# Designing a minibinder for an SH3b domain-containing protein

The target is an SH3b domain-containing protein.

Target sequence: MSRFSRLPALLLAFALAWMALPSASAAPQRQMVSAAVGTLNMRTGPGQRYESHWTVSKGYPFRVIGRKGSWLHVSDFENDKAWIYRPMTNKTPHHVVKAKAVVLRRSPNARSPVVRRAAYGDVLRTLQRRGDWVKVTHEGGGTGWVARRLVWGW

Starting binder sequence: MEEIKKKFDKFFEELEKEAKRTLDPELIRKLFDEEFNKNIEELSSLQKRKKIQYAQSLINKVERELQ

All structures here are computer models, and every effect on binding is predicted from them rather than measured.

## Round 1: p.Lys51Asn

In the model, p.Lys51Asn appears to impair binding to the target. Binder Lys51, in helix 3, has no lasting contact with the target, and the variant cannot be placed reliably, so the contacts do not explain the loss. The starting design remains the baseline, the design on which the next swap is made.

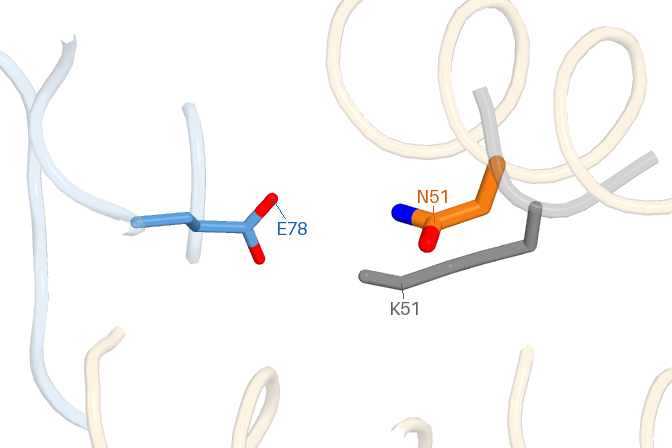
Binder swap p.Lys51Asn near target Glu78, with the old side chain in gray, the new one in orange and the target in blue. Throughout, dashed lines are the polar contacts of just the one model drawn; the text follows the consensus of the predictions, so the two can differ.

## Round 2: p.Tyr54Lys

With p.Tyr54Lys in place, the binder is predicted to underperform the baseline. An aromatic ring in helix 3 gives way to a flexible, positive side chain. Binder Tyr54 has no consistent partner in the starting complex, and the variant's position is uncertain, leaving the cause open.

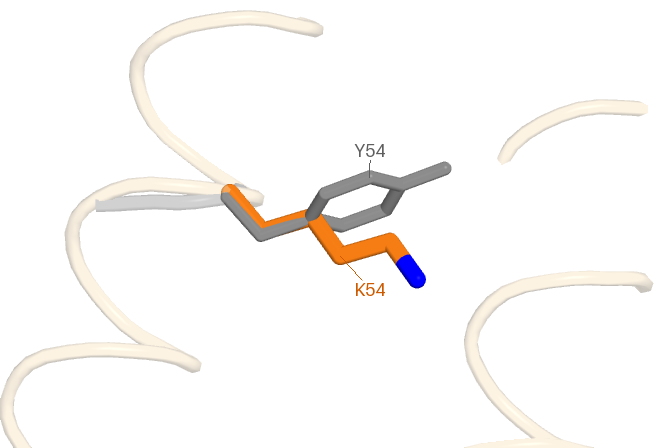
Binder swap p.Tyr54Lys, with no target residue close enough to draw.

## Round 3: p.Lys50Phe

Provided p.Lys50Phe is present, the binder's hold on the target is expected to loosen. Binder Lys50, in helix 3, lies against target Trp54 and forms salt bridges with target Asp76, Glu78 and Asp80. Phenylalanine cannot pair with these acids, which probably explains why the variant finds no convincing binding position.

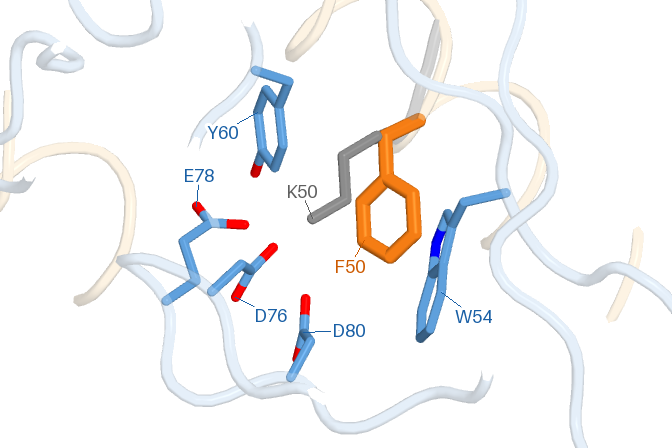
Binder swap p.Lys50Phe among target Trp54, Tyr60, Asp76, Glu78 and Asp80.

## Round 4: p.Gln53Met

The swap p.Gln53Met appears to weaken predicted binding. Binder Gln53, in helix 3, rests against target Trp54. Methionine has a similar reach but lacks the amide, and the variant has no well-defined placement. The polar tip of glutamine may therefore matter as well as its length.

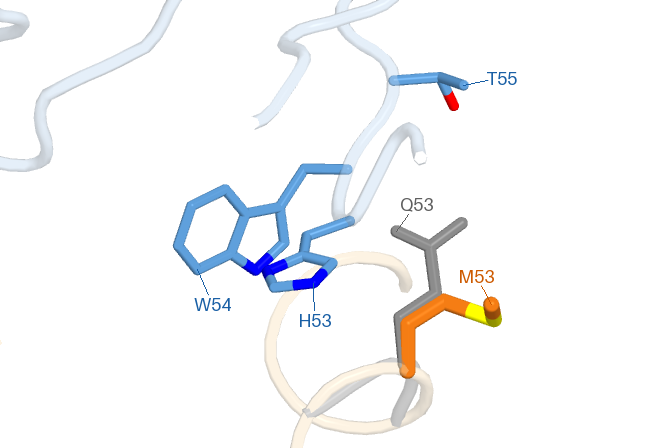
Binder swap p.Gln53Met beside target His53, Trp54 and Thr55.

## Round 5: p.Lys50Leu

With p.Lys50Leu in place, the modelled binder falls short of the baseline. Leucine could in principle offer hydrocarbon to target Trp54, as lysine does, but it brings no charge to the target's acidic cluster. No dependable complex emerges, suggesting that nonpolar contact alone is insufficient here.

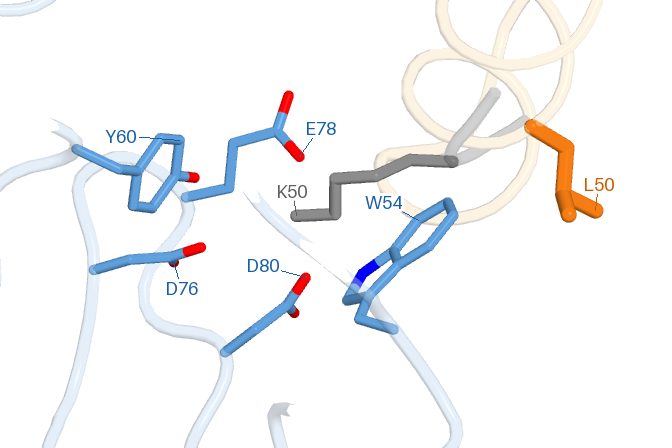
Binder swap p.Lys50Leu among target Trp54, Tyr60, Asp76, Glu78 and Asp80.

## Round 6: p.Lys50His

Once p.Lys50His is present, the binder's grip is predicted to slacken. Histidine is polar, but shorter than lysine and mostly uncharged at neutral pH. The variant's orientation is unresolved, but the results for phenylalanine, leucine and histidine all fit a need for a positive charge that reaches the target's acids.

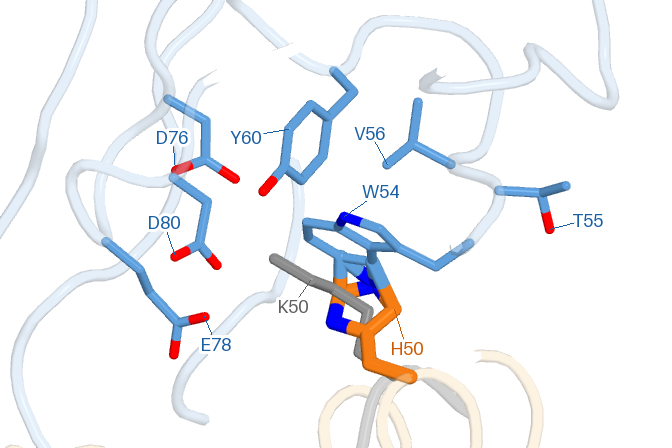
Binder swap p.Lys50His with nearby target residues including Trp54, Asp76, Glu78 and Asp80.

## Round 7: p.Gln53Tyr

The swap p.Gln53Tyr appears to reduce computed binding. An aromatic ring might seem a good replacement for glutamine against target Trp54, yet the variant cannot be seated with confidence. Tyrosine may be too bulky or rigid for this spot beside a target strand.

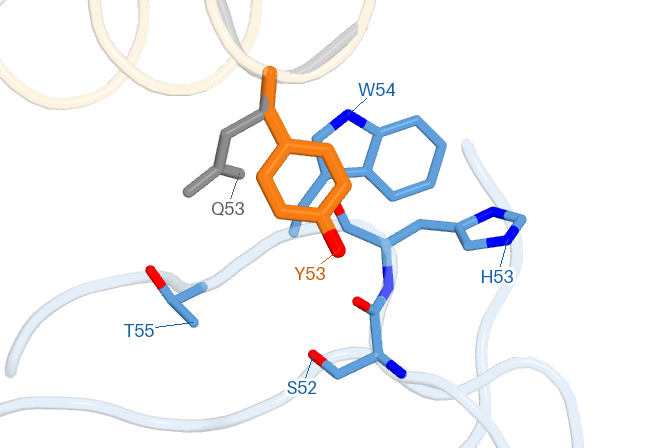
Binder swap p.Gln53Tyr beside target Ser52, His53, Trp54 and Thr55.

## Round 8: p.Lys5Thr

With p.Lys5Thr in place, the binder is predicted to trail the baseline. Binder Lys5, in helix 1, leans on target Glu78 and hydrogen bonds to its backbone. The variant gives no trustworthy complex, but short, neutral threonine probably cannot span that gap or complement the acidic surface.

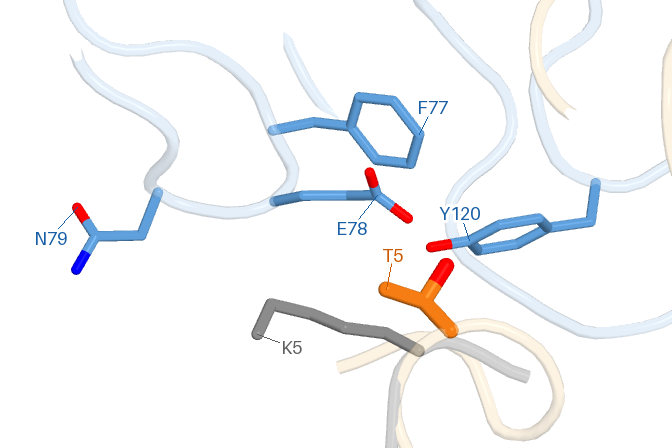
Binder swap p.Lys5Thr near target Phe77, Glu78, Asn79 and Tyr120.

## Round 9: p.Gln53Phe

Provided p.Gln53Phe is present, the binder's hold is expected to weaken. No clear arrangement replaces the one in which glutamine meets target Trp54. Methionine, tyrosine and phenylalanine all fare worse, which suggests that binder position 53 favors a slim, polar amide over added hydrophobic surface.

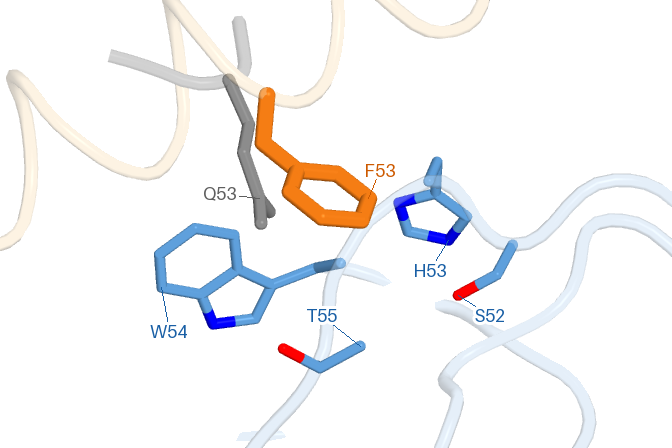
Binder swap p.Gln53Phe beside target Ser52, His53, Trp54 and Thr55.

## Round 10: p.Lys5Val

In the model, p.Lys5Val appears to hinder binding, and the binder's placement becomes doubtful. Like threonine, valine is short, uncharged and branched at the beta carbon, a shape that helices disfavor. Both results could reflect lost reach to target Glu78 or a less stable helix 1. The starting design is still the baseline.

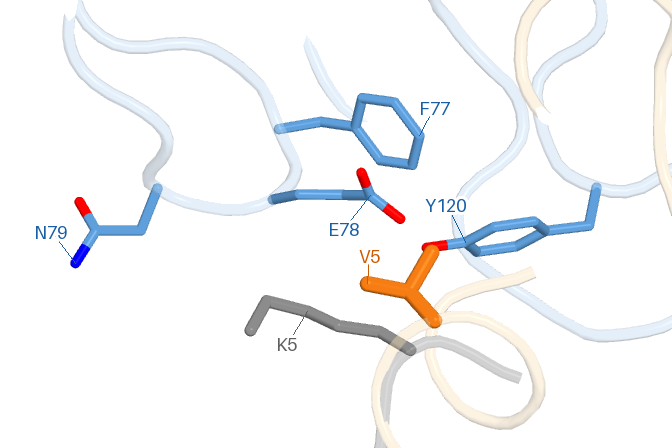
Binder swap p.Lys5Val near target Phe77, Glu78, Asn79 and Tyr120.

## Round 11: p.Lys17Glu

With p.Lys17Glu in place, the binder is predicted to outperform the baseline. Neither lysine nor glutamate at this helix 1 position keeps contact with the target, although the binder shifts on the target's surface. Direct contacts do not explain the gain, and the charge reversal may act indirectly. The swap is carried forward.

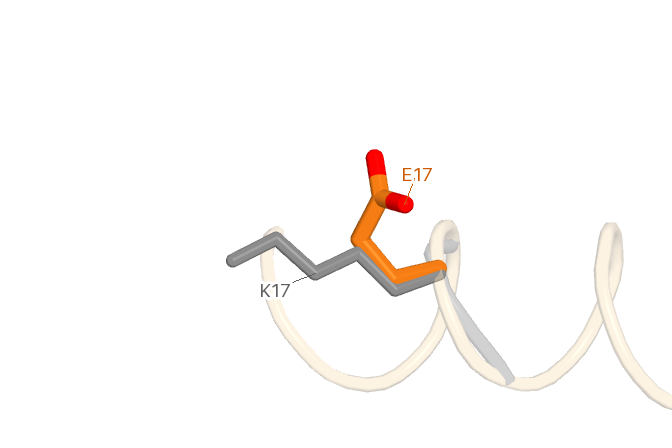
Binder swap p.Lys17Glu, with no target residue near enough to show.

## Round 12: p.Leu46Phe

Provided p.Leu46Phe is present, the binder's hold is expected to tighten greatly. Binder Leu46, in helix 3, touches only target Phe77, whereas Phe46 nestles against target Tyr60, Phe77, Tyr120 and Gly121. The larger, flat ring probably fills this aromatic patch more completely. The gain comes despite the loss of a backbone hydrogen bond between binder Lys50 and target Trp54. The swap joins p.Lys17Glu in the baseline.

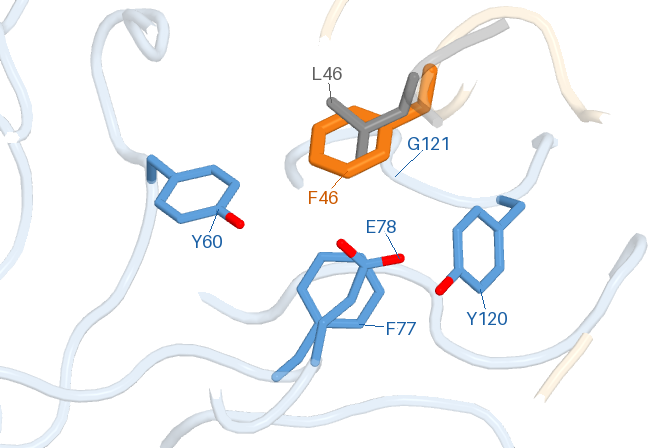
Binder swap p.Leu46Phe among target Tyr60, Phe77, Glu78, Tyr120 and Gly121.

## Round 13: p.Glu16Pro + p.Gln47Tyr + p.Lys61Glu

The combination p.Glu16Pro + p.Gln47Tyr + p.Lys61Glu appears to impair predicted binding severely. In the baseline binder, Glu16 in helix 1 has no regular target partner. In helix 3, Gln47 sits against target Tyr120 and Lys61 grazes target Glu51.

The variant has no credible placement. Proline could disrupt helix 1, tyrosine could crowd target Tyr120, and glutamate could repel target Glu51, but the swaps arrive together and none can be singled out. All are discarded.

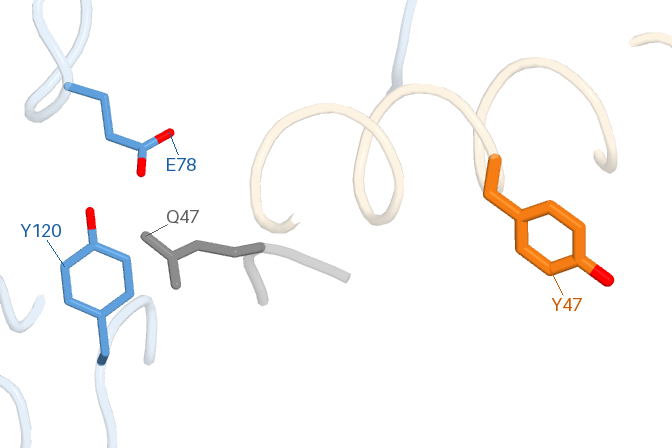
Binder swap p.Gln47Tyr near target Glu78 and Tyr120.

## Round 14: p.Ser44Phe

With p.Ser44Phe in place, the modelled binder falls far below the baseline. Binder Ser44, in the loop before helix 3, tucks against target Tyr120. The variant cannot be positioned reliably, perhaps because a ring does not fit where serine does. An aromatic neighbor on the target is no guarantee that another ring will help.

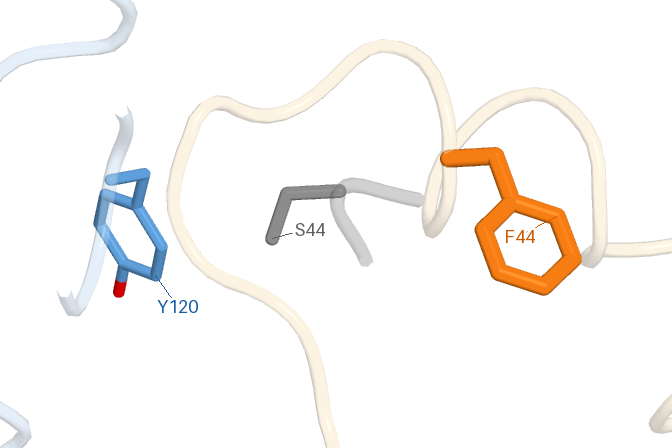
Binder swap p.Ser44Phe beside target Tyr120.

## Round 15: p.Tyr54Lys

When p.Tyr54Lys is added to the current baseline, the binder's hold is predicted to loosen. Unlike in round 2, binder Tyr54 now lies against target His53 and Trp54, and its backbone hydrogen bonds to that of His53. Lysine merely brushes target His53, so the lost packing and hydrogen bond plausibly account for the decline. The baseline is unchanged.

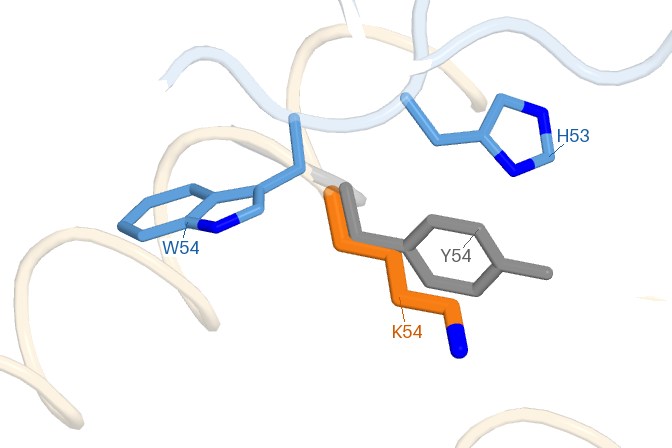
Binder swap p.Tyr54Lys beside target His53 and Trp54.

## Round 16: p.Glu13Lys + p.Lys51Asn + p.Tyr54Lys

The combination p.Glu13Lys + p.Lys51Asn + p.Tyr54Lys appears to improve computed binding. Binder positions 13, in helix 1, and 51, in helix 3, make no sustained target contact before or after. Binder Lys54 rests on target Trp54 but gives up tyrosine's interactions with target His53, and binder Lys50 loses its salt bridge to target Asp76.

These contacts do not account for the gain. Alone, p.Lys51Asn fares worse on the starting design and p.Tyr54Lys on both backgrounds tried, while p.Glu13Lys is untested by itself. The benefit can be assigned only to the whole set, which enters the baseline.

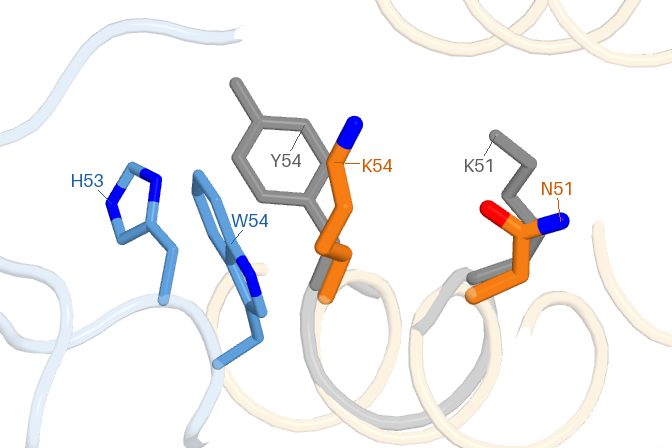
Binder swaps p.Tyr54Lys and p.Lys51Asn with target His53 and Trp54.

## Round 17: p.Arg64Gln

With p.Arg64Gln in place, the binder is predicted to roughly match the baseline. Binder Arg64, late in helix 3, forms a salt bridge with target Glu51, while glutamine finds no stable partner. The bridge seems to contribute little, as is common for ion pairs exposed to water. The baseline keeps Arg64.

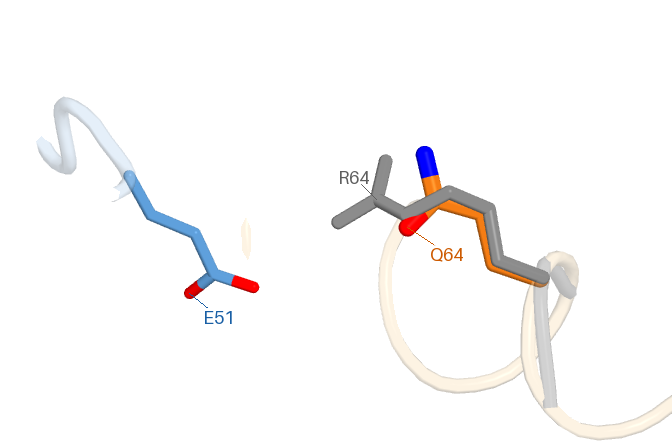
Binder swap p.Arg64Gln near target Glu51.

## Round 18: p.Ser57Ala

Provided p.Ser57Ala is present, the binder's hold is expected to stay about the same. Serine and alanine at this helix 3 position both lie against target His53, so the hydroxyl seems dispensable. The baseline keeps Ser57.

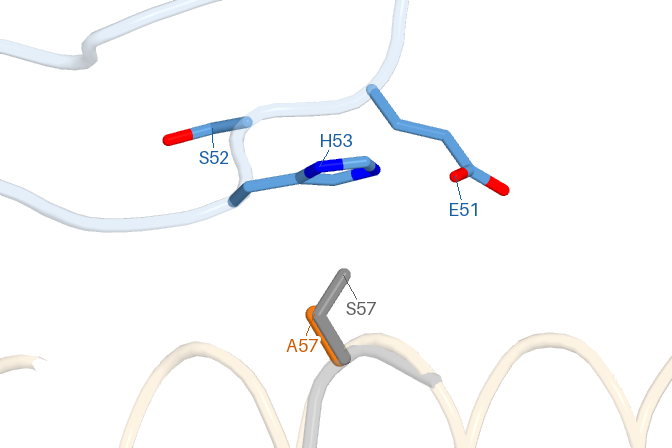
Binder swap p.Ser57Ala beside target Glu51, Ser52 and His53.

## The resulting design

The best design is the baseline set in round 16, carrying p.Glu13Lys + p.Lys17Glu + p.Leu46Phe + p.Lys51Asn + p.Tyr54Lys. It is predicted to bind far better than the starting design, and its interface is modelled with confidence.

Final binder sequence: MEEIKKKFDKFFKELEEEAKRTLDPELIRKLFDEEFNKNIEELSSFQKRKNIQKAQSLINKVERELQ

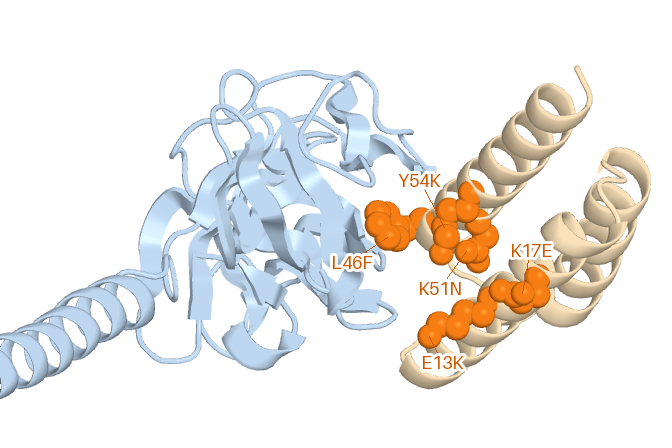
The whole final complex, with the target in pale blue, the binder in pale orange and side chains that differ from the start as orange spheres.

## What this target wants from a binder

The predictions favor an aromatic anchor beside a charged one. At binder position 46, phenylalanine suits the patch formed by target Tyr60, Phe77, Tyr120 and Gly121 much better than leucine does. Positions 5 and 50 favor long, positive side chains: in the final model, binder Lys50 pairs with target Glu78 and Asp80, while binder Lys5 pairs with Asp80 and hydrogen bonds to the Glu78 backbone.

Binder Lys50, Gln53 and Lys54 gather around target Trp54. Glutamine is preferred at position 53, where it also hydrogen bonds to target Thr55 in the final complex. Lysine at position 54 is favored only in company with p.Glu13Lys + p.Lys51Asn. That set and p.Lys17Glu are worth keeping, although contacts explain neither gain. Binder Ser44 and Gln47 meet target Tyr120, and position 44 seems to need a small residue. Positions 57 and 64 are more forgiving, accepting alanine and glutamine respectively.

The predictions disfavor neutral replacements for binder Lys5 or Lys50, hydrophobic or aromatic replacements for Gln53, a bulky ring at position 44, and the combination p.Glu16Pro + p.Gln47Tyr + p.Lys61Glu.